Changing a minibinder against Type III pantothenate kinase

The target is Type III pantothenate kinase from unclassified Candidatus Omnitrophota.

Target sequence: MRYSSKSLGADRLVNLYGARLLYKAPCLIVDFGTAITFDYLSRSGTFEGGLICPGVELSAKALSEKAALLPSLTKIEAARSLLGRGTKAAMCAGLLNGFGALADGLIDRFRKEYDRQIKVIATGGFSTRIAPYVHRIDVVDPLHTLKSLALIYKNEVGEA

Starting binder sequence: MEDLFSFLNLSFLREIAEILMELEENAESDEEFFEILEELIDEISFDPVSESFKELAKEVLEGAKKNEDDKYEVLSELANVFLQFLVERRR

Folding the sequences together gives this model.
């Protein structure tokens, strides 16, 4: 399957461009931003598709605003155990461990279905905070988008 | 490189990205990082393009103070603002 560059968001395109240059294919870029995106760069070096999930902070906001019996959650605090002792603690533990398990499960599926040698790169604003809860990530680099932007300039102006 | 990058203002993008990465590399502490970053944003020039970026960047800093975001969360958010701004300029 081919994914049209006209339909792909600029942030995902920039991250894929940088990943192609910085890491050996195959790789999976997991961006823990407003949405969590999974973008697969195949062994041939082409974008074959990806997944979009709600982000951790977006999901926390939805719980705080839309679930009538839950308190407001203005900050996602680190979970010291799987079980939260109290409603806010249960919300934080569920979000962090839940999205960690989601990411691990999807990474395992990508490796099983497409290529067991996929290198997984995590980036995005929440990447360092979620990293203790995700066990299938090979590289955590919150600077990936900035590095990718700098590489685009180097290759399109100075090198071309 | 088909049409992927034709919409980016590459000169402005390079300048800001390099300054931010250099700041991350050279700051001696997180406190120094945020102090210099705030000064950098205040010093952005007055042309209409950089004023729009400056306003969005200030919103990121104010949100980061409220949420106690670490420097990598802030840098990631700035990269997204940077990219969003440049896509919108393409119109």
């Amino acid at each position: 399957m081919r994914y049209s560059s006209k339909s792909l968001g600029a942030d995902r395109l920039v991250n894929l461009y940088g990943a192609r240059l910085l890491y050996k294919a195959p790789c999976l870029i997991v961006d823990f931003g407003t949405a969590i995106t999974f973008d697969y760069l195949s062994r041939s070096g082409t974008f074959e598709g990806g997944l979009i999930c709600p982000g951790v902070e977006l999901s926390a906001k939805a719980l705080s605003e839309k679930a009538a019996l839950l308190p407001s959650l203005t900050k996602i605090e680190a979970a010291r155990s799987l079980l939260g002792r109290g409603t806010k603690a249960a919300m934080c533990a569920g979000l962090l461990n839940g999205f960690g398990a989601l990411a691990d499960g999807l990474i395992d599926r990508f490796r099983k279905e497409y290529d067991r040698q996929i290198k997984v790169i995590a980036t995005g604003g929440f990447s360092t905070r979620i990293a203790p809860y995700v066990h299938r990530i090979d590289v955590v680099d919150p600077l990936h988008t900035l590095k990718s932007l700098a590489l685009i300039y180097k290759n399109e102006v100075g090198e071309a | 490189m088909e049409d992927l990058f034709s919409f980016l203002n590459l000169s402005f993008l390079r300048e800001i990205a390099e300054i931010l990465m250099e700041l991350e590399e050279n700051a001696e502490s997180d406190e120094e990082f945020f102090e210099i970053l705030e000064e950098l944003i205040d010093e952005i020039s007055f042309d209409p393009v950089s004023e729009s970026f400056k306003e969005l960047a200030k919103e990121v800093l104010e949100g980061a103070k409220k949420n106690e975001d670490d420097k990598y969360e802030v840098l990631s958010e700035l990269a997204n603002v940077f990219l969003q701004f440049l896509v919108e300029r393409r119109r």

All structures and binding outcomes here are predictions, with no experimental measurements behind them.

Q: In the starting binder, the first parent, Leu13 touches target Leu149, Arg14 hydrogen-bonds to target Tyr153, and Leu75 rests against target Leu143 and Leu146. What do Leu13Phe, Arg14Leu and Leu75His do?

A: Predicted binding is greatly reduced, and the binder cannot be placed reliably. Losing a hydrogen bond and putting polar histidine against leucines may both contribute.

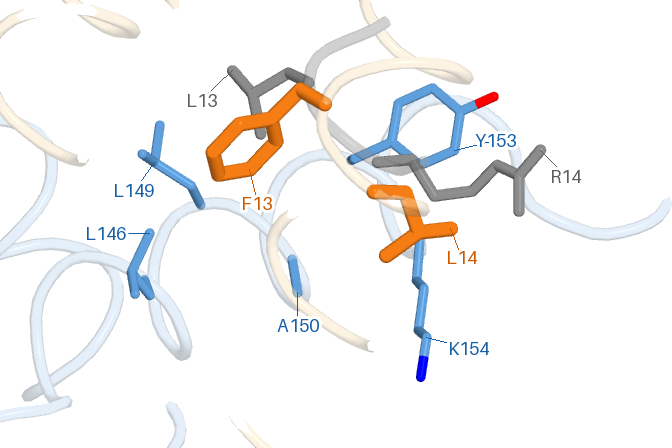
Arg14Leu and Leu13Phe near target Leu149 and Tyr153, with old side chains gray, new ones orange and target residues blue. Dashes in these pictures mark polar contacts in a single prediction; a bond that most other predictions lack is treated as absent in the text.

Q: In the binder's loops, Phe5 touches target Tyr17, Ile152 and Glu156, while Glu68 forms a salt bridge with target Lys75. What follows from Phe5Val and Glu68Gly?

A: Predicted binding is essentially unchanged, so the parent stays. Val5 reaches only target Glu156 and the salt bridge disappears. The binder shifts, losing some contacts but adding others at target Leu149 and Tyr153, which may compensate.

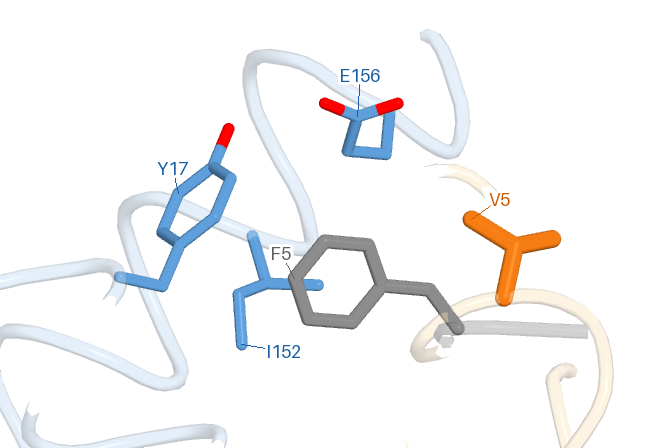
Phe5Val near target Tyr17, Ile152 and Glu156.

Q: What if the same Phe5 undergoes Phe5Tyr, alongside Ser11Ala in helix 1, where serine grazes target Tyr153?

A: This design is expected to be a weaker binder. Its placement is uncertain, so contacts cannot explain the loss.

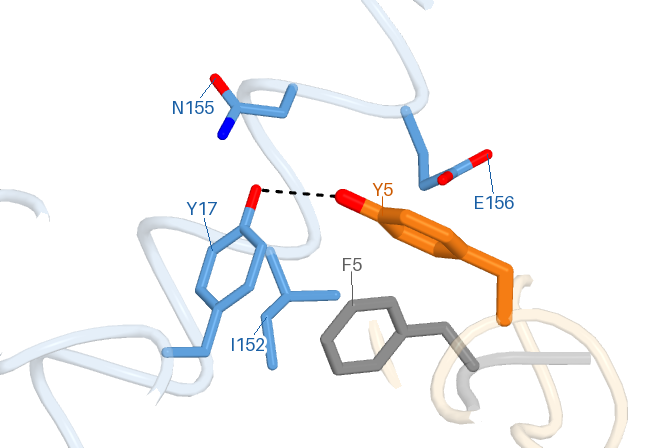
Phe5Tyr near target Tyr17, Ile152 and Glu156.

Q: Binder Met1 touches target Tyr17 and Glu156, Leu13 meets target Leu149, and Ala79 in helix 4 faces target Thr145 and Leu146. How do Met1Asn, Leu13Ser and Ala79Trp fare?

A: Predicted binding is sharply reduced, with no dependable model of the complex. Tryptophan may be too large for alanine's space, while the other changes remove hydrophobic surface.

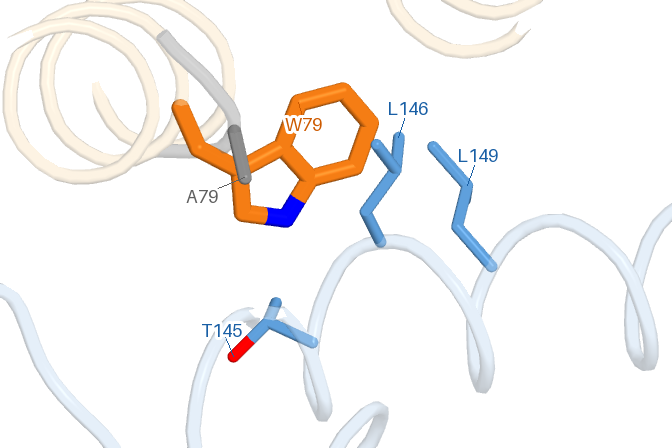
Ala79Trp beside target Thr145, Leu146 and Leu149.

Q: On helix 4, Leu75 meets target Leu143 and Leu146, and Leu83 meets target Ala10, Asp11 and Val14. What comes of Leu75Trp and Leu83Val?

A: A weaker binder is expected, with no clear bound arrangement. Both changes remain hydrophobic, so shape may matter: tryptophan could crowd its neighbours, or valine fall short.

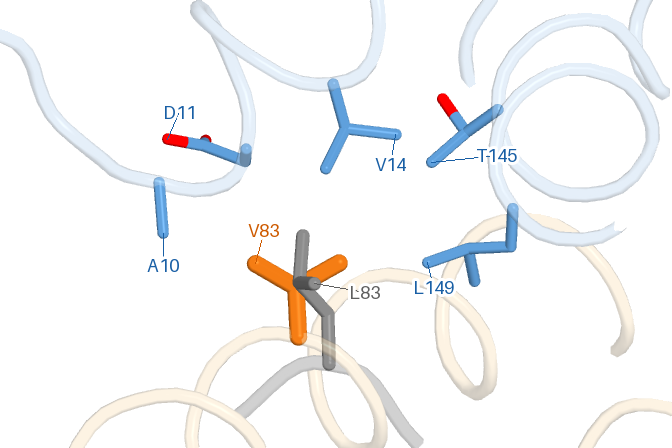
Leu83Val near target Ala10, Asp11 and Val14.

Q: Binder Leu13 and Leu75 together cover target Leu143, Leu146 and Leu149. What happens with Leu13Tyr and Leu75Ala?

A: Predicted binding is reduced, and the new contacts are uncertain. Enlarging one leucine and trimming the other may spoil the fit to this nonpolar strip.

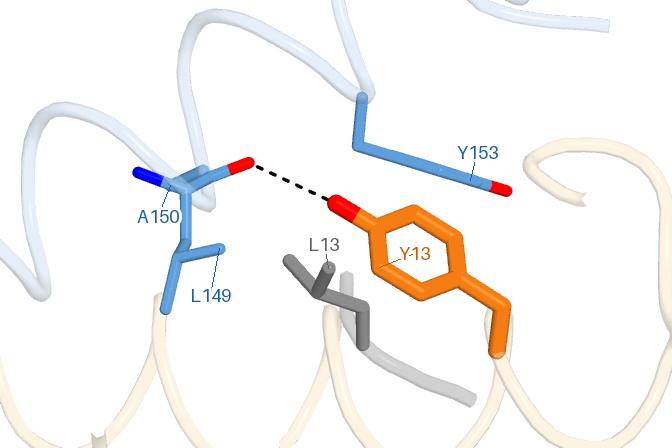
Leu13Tyr beside target Leu149, Ala150 and Tyr153.

Q: Binder Leu10 touches target Tyr153 and Val157, Tyr72 touches target Pro142 and Leu143, and Phe82 touches target Leu149. What about Leu10Tyr, Tyr72His and Phe82Arg?

A: The design is expected to be a much weaker binder and has no trustworthy placement. Each change adds polarity at a largely hydrophobic contact, a plausible cost.

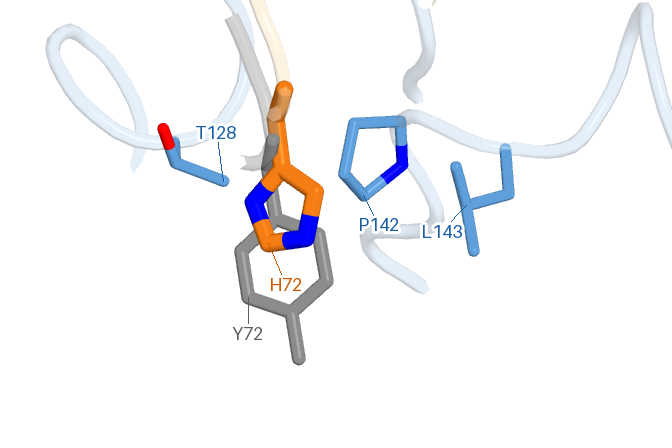
Tyr72His near target Thr128, Pro142 and Leu143.

Q: Binder Glu73 touches target Gly125 and forms a salt bridge with target Arg129, while Leu75 meets target Leu143 and Leu146. What do Glu73Asp and Leu75Asp do?

A: Predicted binding is greatly reduced, and no reliable complex emerges. Burying a charge against leucines is probably costly, and the shorter Asp73 may miss its partner.

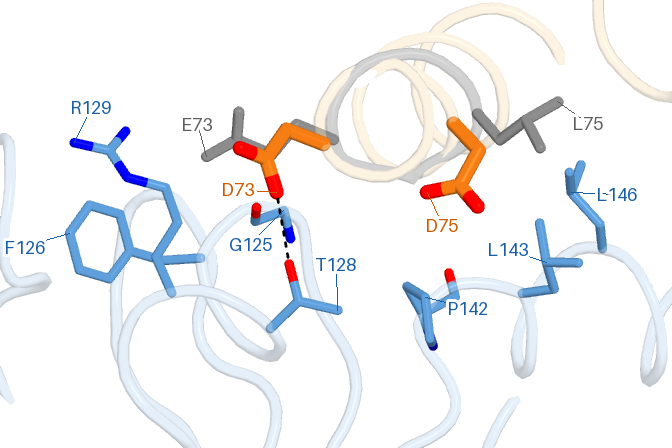
Glu73Asp and Leu75Asp near target Arg129, Leu143 and Leu146.

Q: Binder loop residue Asp3 has no lasting target contact, while Ser76 in helix 4 touches target Gly124 and hydrogen-bonds to the target's Gly125 backbone. How do Asp3Phe and Ser76Asp fare?

A: Predicted binding is improved, and this design becomes the parent. The binder shifts, with Phe3 reaching target Leu13 and Phe7 meeting target Tyr153. Asp76 keeps the hydrogen bond and lies against both glycines. The added packing may outweigh repulsion from nearby target Asp31, though neither change is tested alone.

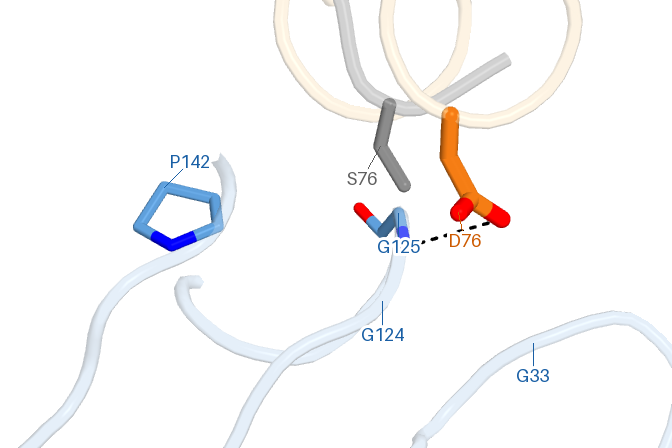
Ser76Asp beside target Gly124 and Gly125.

Q: Binder Tyr72 now touches target Thr128, Pro142 and Leu143. Glu73 pairs with target Arg129 but lies near the like-charged target Glu57. What follows from Tyr72Asp and Glu73Gln?

A: A weaker binder is expected. Asp72 retains only target Pro142, Gln73 makes little contact, and a shift pulls binder Met21 off target Leu146 and Lys147. Losing the broad aromatic ring may loosen the fit.

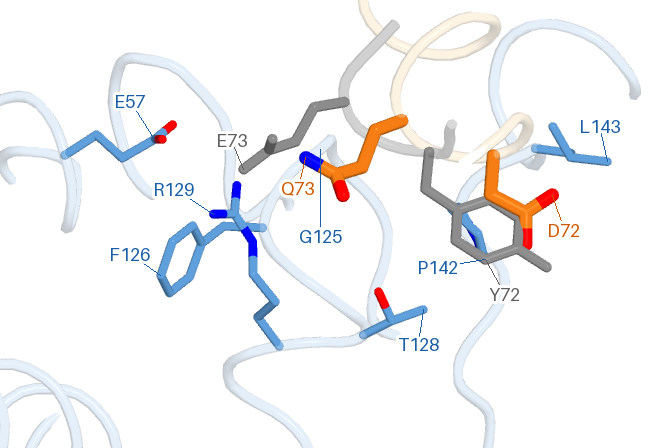
Tyr72Asp and Glu73Gln near target Glu57, Arg129 and Pro142.

Q: Binder Phe3 touches target Leu13, Phe7 touches target Ile152 and Tyr153, and Tyr72 covers the patch around target Pro142. What comes of Phe3Trp, Phe7Ile and Tyr72Leu?

A: Predicted binding is strongly reduced, leaving the binder's position unresolved. The original rings may supply shapes that other hydrophobic side chains cannot match.

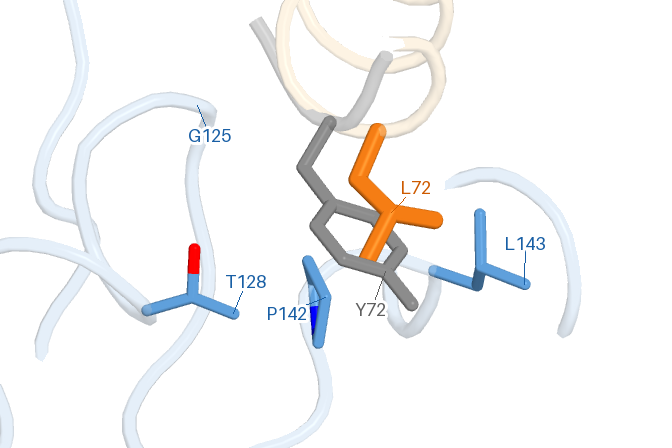
Tyr72Leu near target Thr128, Pro142 and Leu143.

Q: On helix 1, Arg14 leans on target Tyr153, and Met21 on target Leu146 and Lys147. What do Arg14Ala and Met21Ile do?

A: Predicted binding is about unchanged, and the parent stays. Despite a shift, both replacements keep the same partners, suggesting that long side chains are dispensable here.

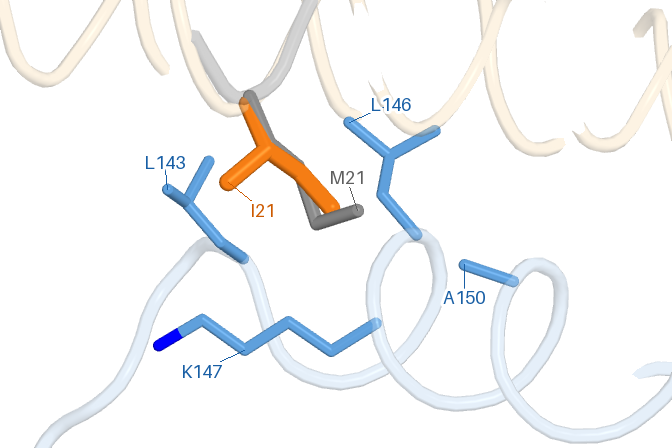
Met21Ile beside target Leu146 and Lys147.

Q: Binder loop residue Glu2 has no regular target partner, whereas Leu83 nestles against target Ala10, Asp11 and Val14. What about Glu2Asp and Leu83Arg?

A: A much weaker binder is expected, without a credible bound model. Although target Asp11 offers an opposite charge, this mostly nonpolar spot probably accommodates arginine poorly.

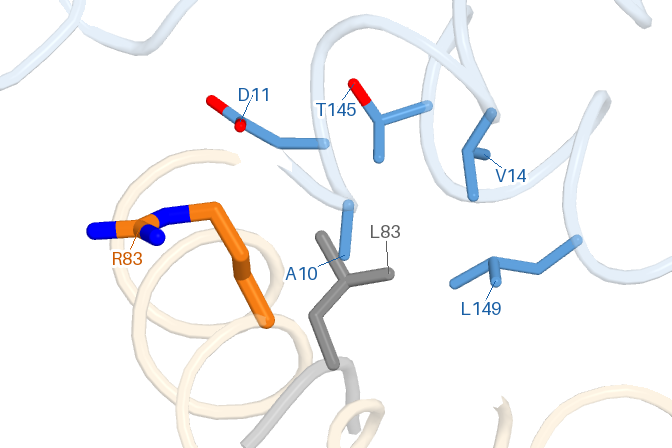
Leu83Arg near target Ala10, Asp11 and Val14.

Q: Binder Ser11 now makes no consistent target contact, and Arg14 touches target Tyr153. What happens with Ser11Arg and Arg14Ala?

A: This design is expected to be a stronger binder and becomes the parent. Arg11 and Ala14 both touch target Tyr153, and binder Ala17 gains target Leu146. Since Arg14Ala brings no gain alongside Met21Ile, arginine's reach from position 11 to the ring may be what helps, perhaps with room made by alanine.

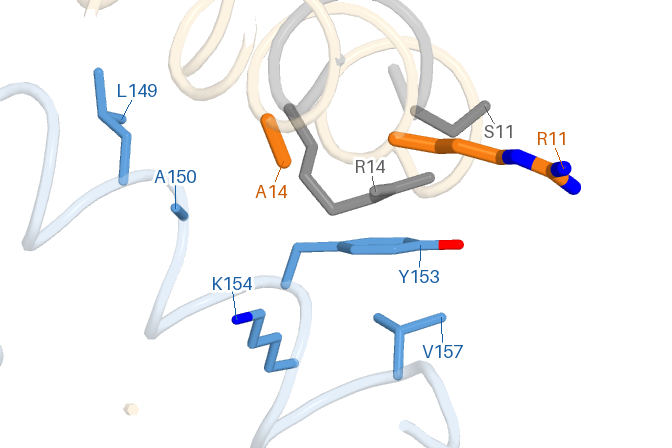
Ser11Arg and Arg14Ala near target Ala150, Tyr153 and Val157.

Q: Binder Met1 touches target Tyr17, Ile152 and Glu156, Met21 touches target Leu146 and Lys147, and Glu73 still pairs with target Arg129. How do Met1Ser, Met21Ile and Glu73Gln fare?

A: Predicted binding is roughly unchanged, so the parent is kept. Ser1 loses its hold, Ile21 keeps both partners, and Gln73 only brushes the target. Relief of repulsion from target Glu57 may offset the lost salt bridge.

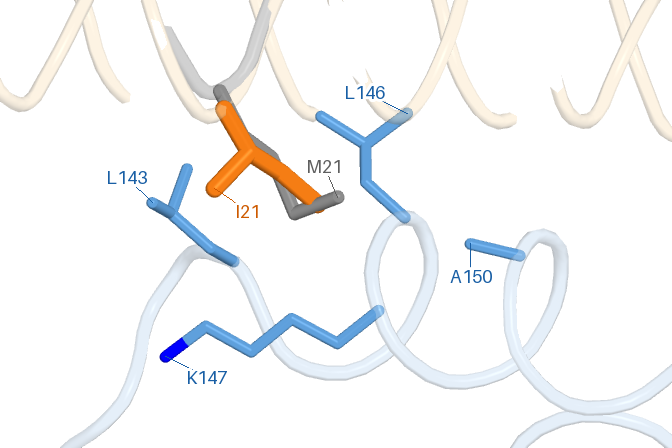
Met21Ile near target Leu143, Leu146 and Lys147.

Q: On helix 1, Arg11 touches target Tyr153 and Glu18 touches target Ala150. What follows from Arg11Tyr and Glu18Tyr?

A: Predicted binding is reduced. Tyr11 still meets target Tyr153, but Tyr18 finds no stable partner, and binder Phe3 and Leu86 lose contacts. The rings may fit less well than the flexible, charged side chains.

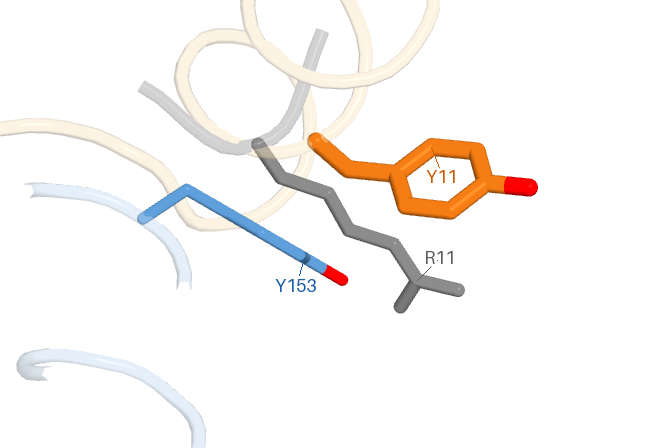
Arg11Tyr beside target Tyr153.

Q: Binder Glu2 grazes target Ser5, Glu73 pairs with target Arg129 near target Glu57, and Phe82 touches target Leu146 and Leu149. What do Glu2Pro, Glu73Gln and Phe82Leu do?

A: Predicted binding is greatly improved, and all three changes are kept. Pro2 has no persistent contact, Gln73 hydrogen-bonds to target Glu57, and Leu82 retains target Leu149. Replacing repulsion with a hydrogen bond may help, but earlier designs carry Glu73Gln without that bond or any gain, so its companions probably matter.

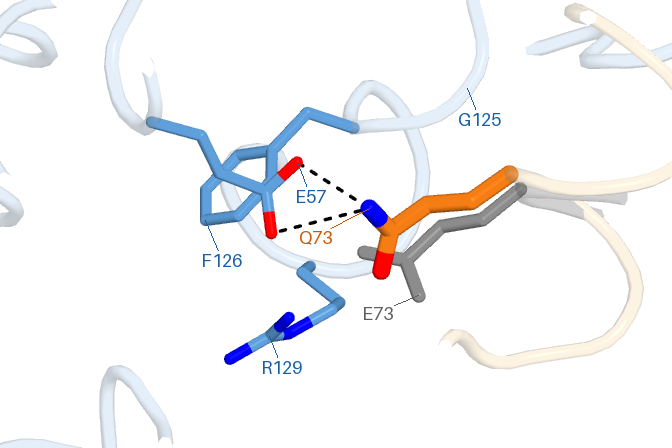
Glu73Gln near target Glu57, Gly125 and Arg129.

This last design is the best overall and is expected to be a much stronger binder than the start. It carries Glu2Pro, Asp3Phe, Ser11Arg, Arg14Ala, Glu73Gln, Ser76Asp and Phe82Leu.

Final binder sequence: MPFLFSFLNLRFLAEIAEILMELEENAESDEEFFEILEELIDEISFDPVSESFKELAKEVLEGAKKNEDDKYQVLDELANVLLQFLVERRR

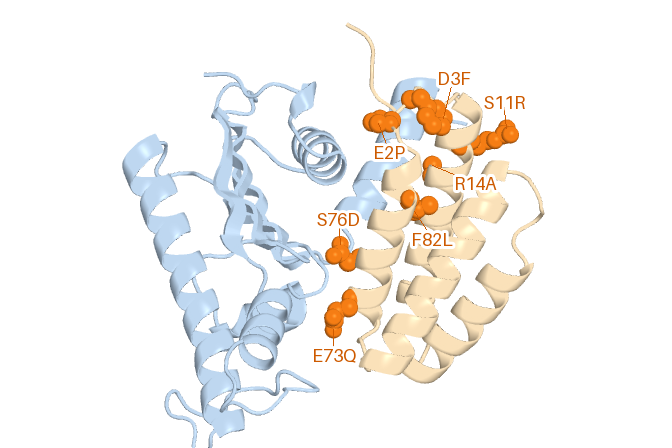
The final complex, with the target pale blue, the binder pale orange and side chains that differ from the start as orange spheres.

The predictions favor closely fitted hydrophobic side chains on binder helices 1 and 4. Ala17, Leu20, Met21, Leu75 and Ala79 surround target Leu146. Leu82 and Leu83 cover target Leu149, with Leu83 also reaching target Ala10 and Val14. Long Arg11 and small Ala14 share target Tyr153, while aromatic Phe7 and Tyr72 meet target Val157 and Pro142, respectively. The favored polar contacts are hydrogen bonds from Asp76 to the target's Gly125 backbone and, in the final combination, from Gln73 to target Glu57.

The predictions disfavor designs that replace binder Leu13, Tyr72, Leu75 or Leu83, add bulk at position 79, or put charge at 75, 82 or 83. Because every design combines changes, these cautions are inferences about individual positions.